# Nanobody design against a Chitinophagaceae DUF2007 protein

The surface this nanobody covers is mostly helical: a helix in the first half of the target, the helix and tail at its C-terminus, and part of a neighbouring strand. The target is a DUF2007 domain-containing protein from a Chitinophagaceae bacterium, and the sequence may be just one domain of it.

Target sequence: MEKDWVMVYKTKSPFEAELVKGMLKENEIESVIINQRDSSYGVFGEAYVYVYKDFSEKALQLIQETETQ

Starting nanobody (VHH): QVQLQESGGGLVQAGGSLRLSCVASGRISSNSIFVWFRQAPGKERKFVAAILESITAYAESVKGRFTISRDNAKNTVHLQMNSLKPEDTAVYYCHSYRLGSKEDYWGKGTQVTVSS

Computed backbone of the complex, before any changes:
Amino acid sequence: MEKDWVMVYKTKSPFEAELVKGMLKENEIESVIINQRDSSYGVFGEAYVYVYKDFSEKALQLIQETETQ
Amino acid sequence: QVQLQESGGGLVQAGGSLRLSCVASGRISSNSIFVWFRQAPGKERKFVAAILESITAYAESVKGRFTISRDNAKNTVHLQMNSLKPEDTAVYYCHSYRLGSKEDYWGKGTQVTVSS
Repeated sequence: MEKDWVMVYKTKSPFEAELVKGMLKENEIESVIINQRDSSYGVFGEAYVYVYKDFSEKALQLIQETETQ
Repeated sequence: QVQLQESGGGLVQAGGSLRLSCVASGRISSNSIFVWFRQAPGKERKFVAAILESITAYAESVKGRFTISRDNAKNTVHLQMNSLKPEDTAVYYCHSYRLGSKEDYWGKGTQVTVSS
């Protein structure tokens, strides 16, 4: 089974990624956060929000609406 | 332009509760993010809790003890702090911004001191 996750948001603030994930969930879009601070390699701190590709256009639109309002 | 004013800090014994308020004066968008940060003496400012509309996020060290909430009618954000510990002692700052914007606002802070 193929999984098509795409990144729709990147931030240096992990709490901001959590807020974006919550907003997407309120709009029925499942997402996952990949946080590089959880890496044993120790890379400094970006958090990434991924959605299934089929939802990426709607997710990007919702994020943009939040940014511009 | 927005100005933020914190209140509700003070001295409390360990195990006690405080409720912080942050009142925004001026126009604030309903989709603005509000964040509480805290800074202990000699330490860097650290994230405590954030709210975007009804969506909340918390630092692990405060989950289950602190609750952030927003009253849009009063243009106010609250931080209910329960089960306080001496390590919660800090100046608490209210911060507000919009996602993706470089424009942000900070309050002057309110002191919270938790004695054992």

Residues are numbered sequentially along each chain, without an antibody numbering scheme. Every structure and binding effect here is a computational prediction, not a measurement.

## 1. Glutamate 53 to arginine

Glu53, in the binder's CDR2, has no steady contact with the target. With arginine there, the design comes out ahead in the prediction and becomes the working design.

Arg53 only grazes the target's Met23 and Thr66, while binder Ala57 loses contact with Glu18, and binder Leu99 with Tyr9 and Val20. These contacts do not explain the gain. Possibly a positive charge suits this glutamate-rich surface better than a negative one.

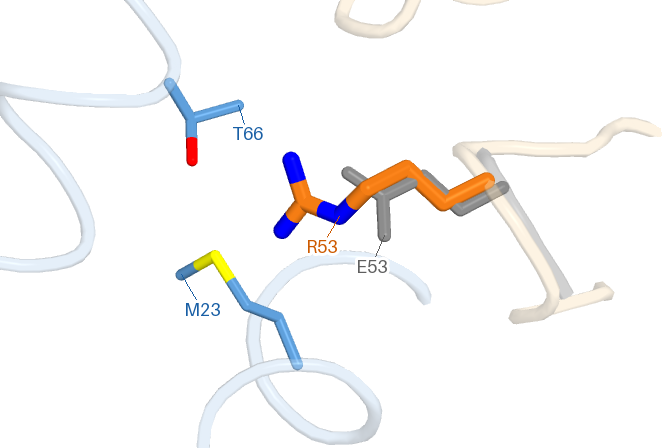
Glutamate 53 to arginine, with the old side chain in gray, the new one in orange and the target's Met23 and Thr66 in blue. Throughout, dashed lines are the polar contacts of just the one model drawn; the text counts only contacts that most of the models share.

## 2. Leucine 52 to lysine

Leu52 of CDR2 rests against the target's Leu19 and Thr66. The lysine design ranks far lower.

No reliable binding arrangement emerges, so there are no new contacts to read. Lysine probably brings a charge that prefers water into a spot that needs a branched hydrocarbon.

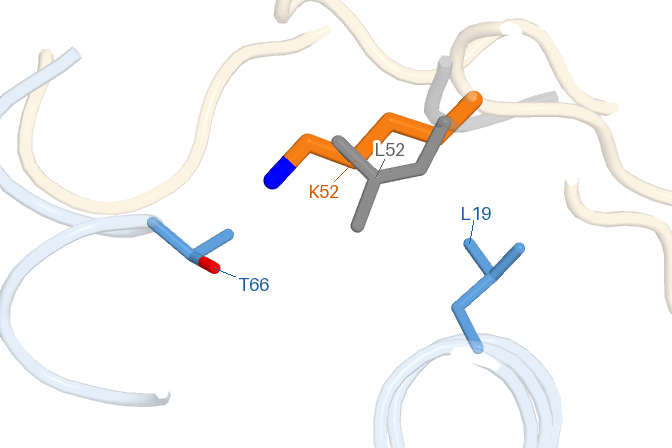
Leucine 52 to lysine, beside the target's Leu19 and Thr66.

## 3. Isoleucine 55 to glutamate

Ile55, also in CDR2, lies along the target helix, touching Leu19, Gly22, Met23 and Glu26. Glutamate is predicted to weaken binding severely.

The nanobody can no longer be placed with confidence. The mutation likely removes a hydrophobic cover from the helix and sets a negative charge near the target's Glu26.

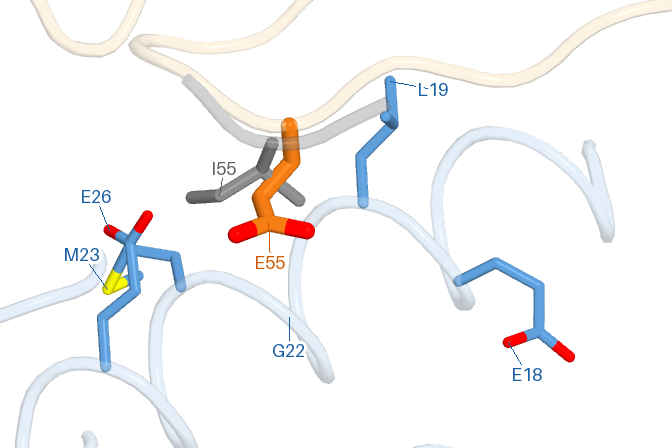
Isoleucine 55 to glutamate, with the target's Glu18, Leu19, Gly22, Met23 and Glu26.

## 4. Alanine 50 to methionine

The methyl group of CDR2's Ala50 meets the target's Phe15. Methionine puts the design far behind in the prediction.

The complex has no dependable pose. Binder Val35 and Phe47 also surround Phe15, so a longer side chain may fill space that the target's ring needs.

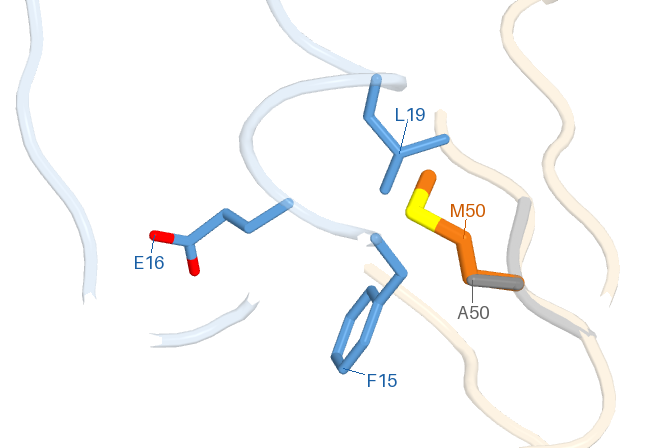
Alanine 50 to methionine, laid onto the earlier design's pose near the target's Phe15, Glu16 and Leu19.

## 5. Leucine 99 to proline

In the working design, Leu99 of CDR3 contacts the target's Glu16, Thr66 and Glu67. The proline design ranks lower.

Pro99 keeps only the contact with Glu67. Its ring probably lacks the reach to span both target helices, and it may also constrain the loop's backbone.

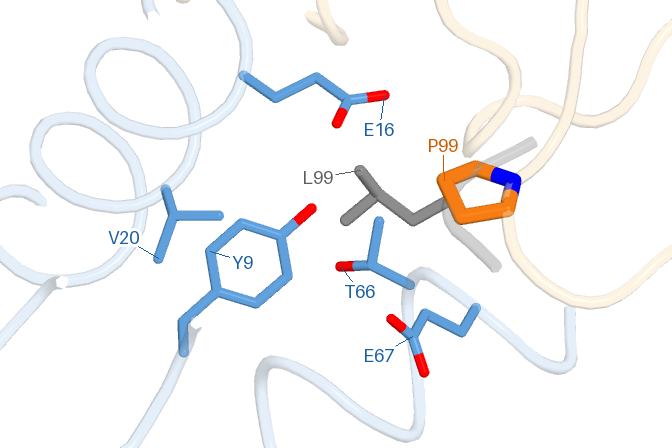
Leucine 99 to proline, with the target's Tyr9, Glu16, Val20, Thr66 and Glu67.

## 6. Arginine 98 to glutamine

Arg98, in CDR3, hydrogen-bonds to the backbone of the target's Thr66 and Thr68 and leans on Gln69. The mutation is predicted to be deleterious.

Gln98 rests against Thr68 without those hydrogen bonds. Arginine's long, positive side chain likely suits the exposed carbonyls at the end of a helix better than a shorter, neutral amide does.

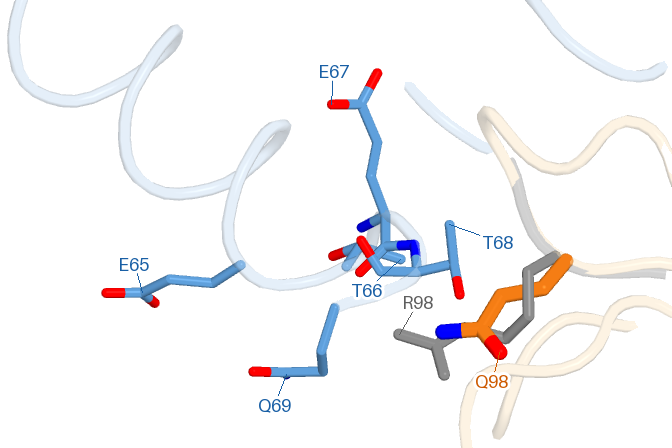
Arginine 98 to glutamine, beside the target's Glu65 through Gln69.

## 7. Arginine 98 to serine

Serine replaces the same arginine, which holds the target's Thr66, Thr68 and Gln69. This design ranks much lower than the working design.

Its position on the target is uncertain. Serine can form hydrogen bonds, but it is presumably too short to supply either arginine's bonds or the packing that glutamine retains.

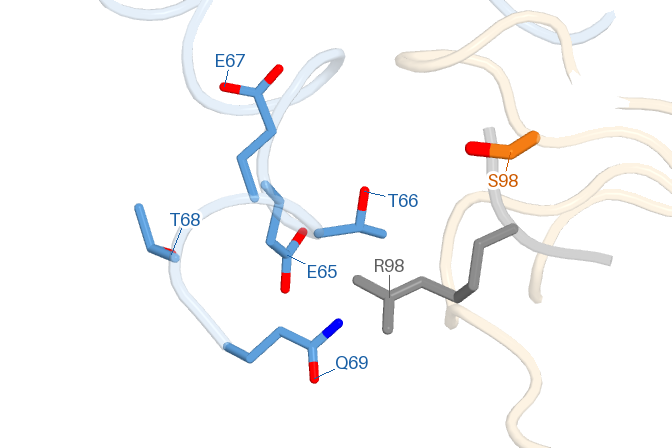
Arginine 98 to serine, with the target's C-terminal stretch from Glu65 to Gln69.

## 8. Arginine 98 to histidine

Histidine puts a ring where Arg98 bonds to the target's C-terminal backbone. The prediction is a large loss of binding.

No trustworthy pose results. Histidine is shorter, stiffer and mostly uncharged at neutral pH, so it probably cannot follow arginine's path to that backbone.

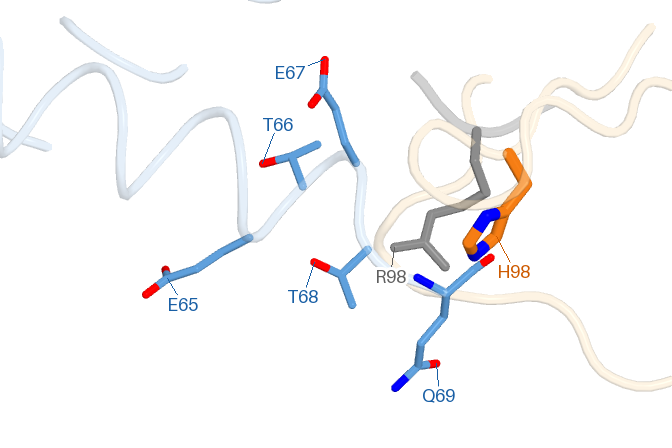
Arginine 98 to histidine, laid onto the earlier design's pose beside the target's Glu65 through Gln69.

## 9. Serine 29 to threonine

Ser29 of CDR1 bonds to the backbone of the target's Gln69 in the starting design, but has no steady contact in the working design. Threonine is predicted to be beneficial and joins Arg53 in the new working design.

Thr29 itself only brushes Gln69. However, binder Asn31 now packs against Gln69 and hydrogen-bonds to its backbone, and binder Tyr97 gains contact with Phe15. The effect may be indirect, with the branched side chain settling CDR1.

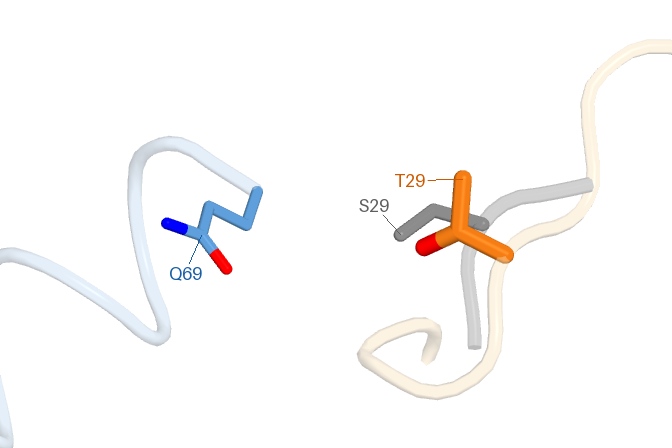
Serine 29 to threonine, next to the target's Gln69.

## 10. Alanine 50 to tyrosine

This mutation places an aromatic ring where binder Ala50 touches the target's Phe15. The design falls far behind in the prediction.

It yields no convincing complex. Aromatic rings can pack well together, but tyrosine and methionine both suggest that this position has little spare room.

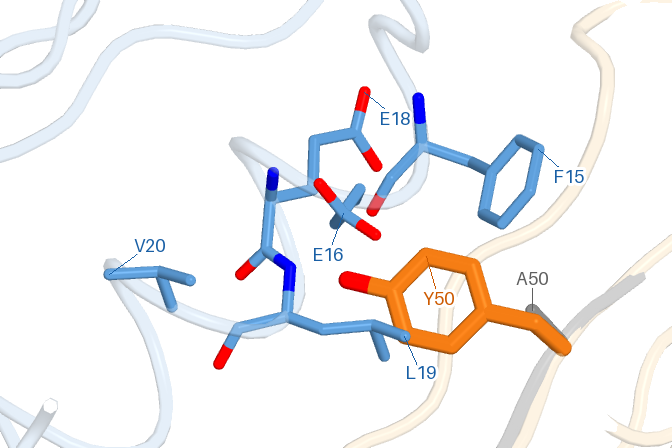
Alanine 50 to tyrosine, laid onto the earlier design's pose near the target's Phe15, Glu16, Glu18, Leu19 and Val20.

## 11. Tyrosine 97 to aspartate

Tyr97 of CDR3 packs against the target's Phe15 and Glu16 and hydrogen-bonds to Glu16. Aspartate is predicted to be strongly deleterious.

The binding geometry is left unresolved. Aspartate lacks both the ring and the hydroxyl, and its charge would be expected to repel Glu16.

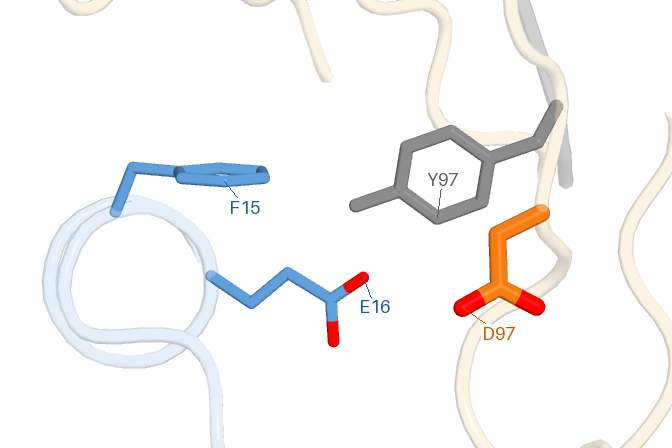
Tyrosine 97 to aspartate, facing the target's Phe15 and Glu16.

## 12. Glycine 100 to histidine

Gly100, in CDR3, makes only glancing contact with the target's Glu67. With histidine, the design ranks far lower.

His100 reaches the target's Tyr9 and Ile63, but binder Asn31 loses its hold on Gln69 and binder Tyr97 leaves Phe15. The added bulk may shift the binder, or the loop may need glycine's flexibility.

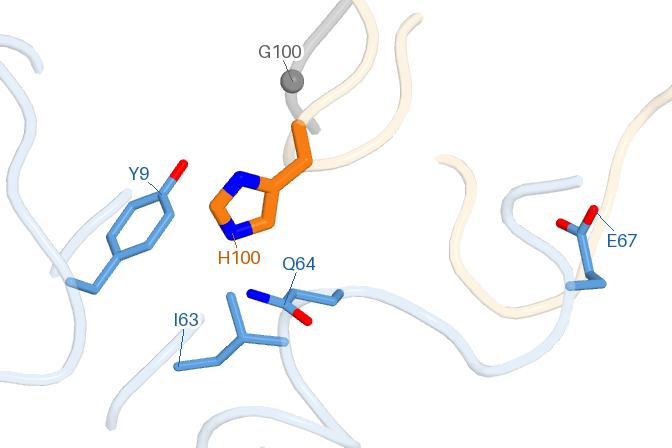
Glycine 100 to histidine, among the target's Tyr9, Ile63, Gln64 and Glu67.

## 13. Tyrosine 97 to histidine

A smaller polar ring replaces the tyrosine that touches the target's Phe15 and bonds to Glu16. Predicted binding weakens sharply.

His97 scarcely reaches Glu16. Binder Asn31 moves from Gln69 to the backbone of Leu62 and Ile63, and binder Ile33 trades Leu19 for Glu16. Histidine appears too short to stand in for tyrosine, letting the interface slip.

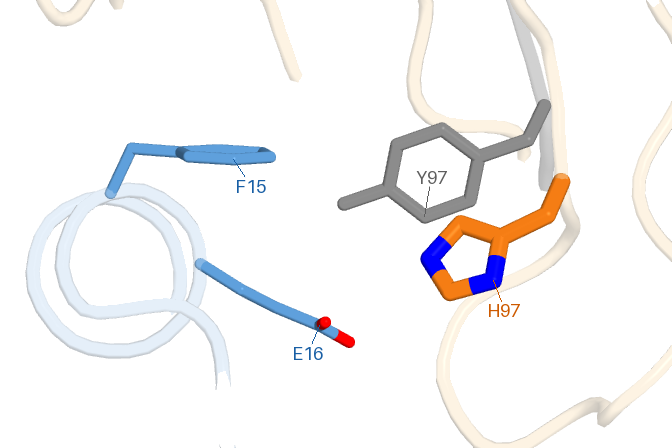
Tyrosine 97 to histidine, with the target's Phe15 and Glu16.

## 14. Alanine 57 to proline

Ala57 of CDR2 sits against the target's Phe15 and Glu18 in the working design. Proline comes out behind in the prediction.

Pro57 touches Glu18 and Leu19 but not Phe15, and binder Asn31 loses its contacts with Gln69. The rigid ring may change how CDR2 seats on the helix.

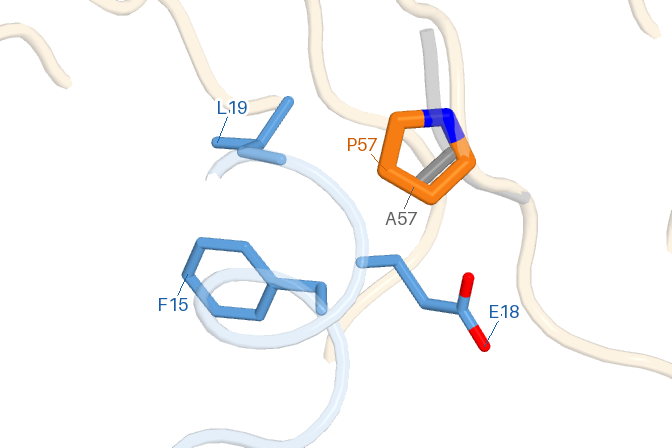
Alanine 57 to proline, beside the target's Phe15, Glu18 and Leu19.

## 15. Arginine 98 to leucine

Binder Arg98 now hydrogen-bonds to the backbone of the target's Glu67, Thr68 and Gln69. Leucine is predicted to weaken binding.

Leu98 packs against Gln69, but its side chain cannot donate hydrogen bonds. Like glutamine, it keeps some contact with the target's C-terminus, which may be why both cost less than serine or histidine.

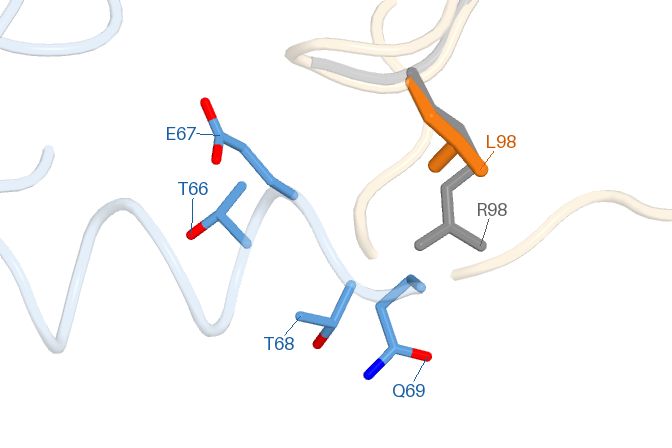
Arginine 98 to leucine, with the target's Thr66, Glu67, Thr68 and Gln69.

## 16. Tyrosine 97 to phenylalanine

This mutation removes only the hydroxyl from binder Tyr97, which packs against the target's Phe15 and Glu16 and bonds to the latter. The design ranks much lower.

Phe97 keeps the packing but loses the hydrogen bond. Elsewhere, binder Thr29 settles against Gln69, while binder Ala57 loses Phe15 and Leu99 loses Glu67. Because the ring remains, this is the clearest sign that the bond to Glu16 matters.

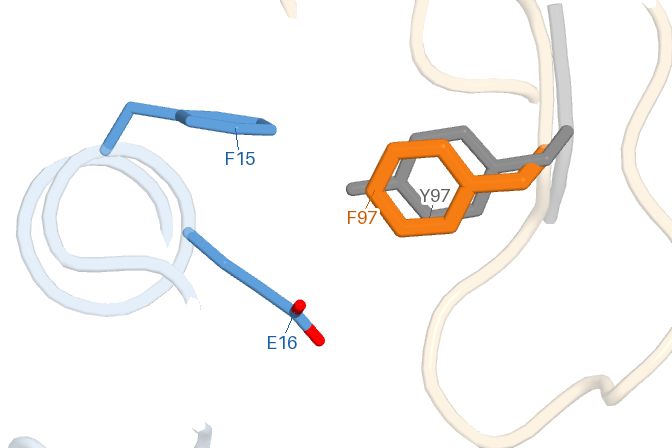
Tyrosine 97 to phenylalanine, against the target's Phe15 and Glu16.

## 17. Leucine 99 to glutamine

In the current working design, binder Leu99 nestles among the target's Tyr9, Glu16, Val20, Thr66 and Glu67. Glutamine is predicted to be highly deleterious.

Gln99 hydrogen-bonds to Tyr9 and Thr66 and still touches Glu67, but loses Glu16 and Val20. Binder Asn31 gains a bond to the backbone of Glu65, and binder Phe37 loses Phe15. The new polar contacts apparently cannot replace leucine's hydrophobic fit.

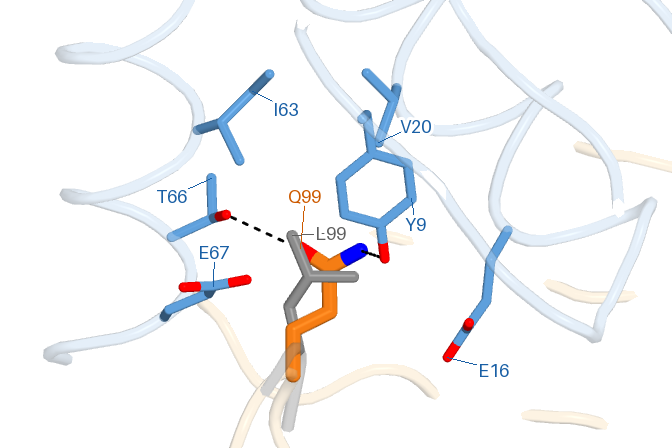
Leucine 99 to glutamine, among the target's Tyr9, Glu16, Val20, Ile63, Thr66 and Glu67.

## 18. Alanine 57 to arginine

Arginine replaces the binder alanine that touches the target's Phe15 and Glu18. The design lands far behind in the prediction.

Arg57 forms a salt bridge with Glu18, bonds to its backbone and packs against Glu18 and Leu19, but misses Phe15. Binder Asn31 moves from Gln69 to the backbone of Leu62 and Ile63, Ile33 gains Glu16, and Ile55 loses Met23. The bulk probably displaces the nanobody, at a cost the salt bridge does not repay.

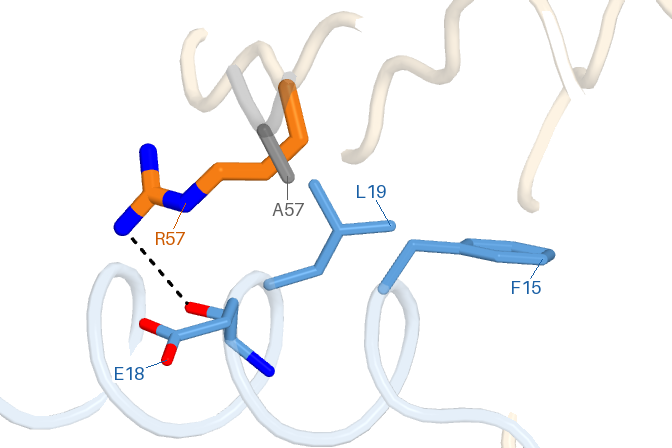
Alanine 57 to arginine, near the target's Phe15, Glu18 and Leu19.

## What this target wants from a binder

The best design carries glutamate 53 to arginine and serine 29 to threonine. It ranks far higher than the starting design, and its predicted interface is moderately confident.

Final sequence: QVQLQESGGGLVQAGGSLRLSCVASGRITSNSIFVWFRQAPGKERKFVAAILRSITAYAESVKGRFTISRDNAKNTVHLQMNSLKPEDTAVYYCHSYRLGSKEDYWGKGTQVTVSS

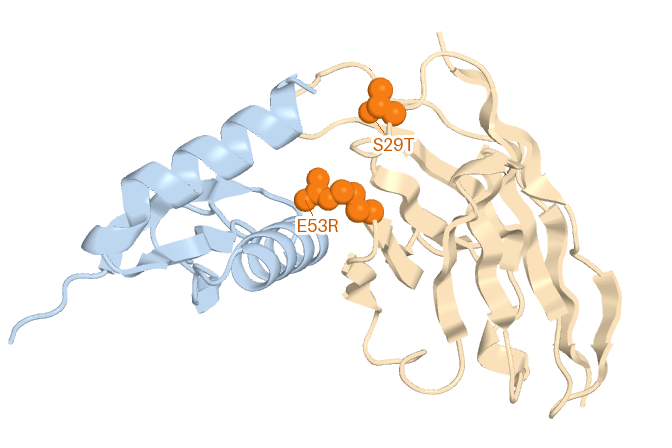
The final complex, with the target in pale blue, the binder in pale orange and the side chains that differ from the start as orange spheres.

The predictions favor a snug hydrophobic fit over the target's Phe15 and Leu19. Binder Val35, Phe37, Phe47, Ala50, Ala57 and Tyr97 surround Phe15, while Ile33, Leu52 and Ile55 cover Leu19. Binder positions 50 and 57 do best with alanine, and 52 and 55 with their branched hydrocarbons. Binder Asn31 and Ser54 add hydrogen bonds to the target's Gln69 and Glu26 respectively, though neither was varied.

In CDR3, the predictions favor tyrosine at 97 for its bond to the target's Glu16, arginine at 98 for the C-terminal backbone, leucine at 99 between the helices, and glycine at 100. The gains come from the rim, with threonine at 29 and arginine at 53, where the side chains hardly touch the target.

They disfavor charge at binder positions 52 and 55, bulk at 50, 57 and 100, proline at 57 or 99, and a polar replacement for Leu99. On this surface, a new hydrogen bond or salt bridge is not predicted to help when it comes at the expense of existing packing.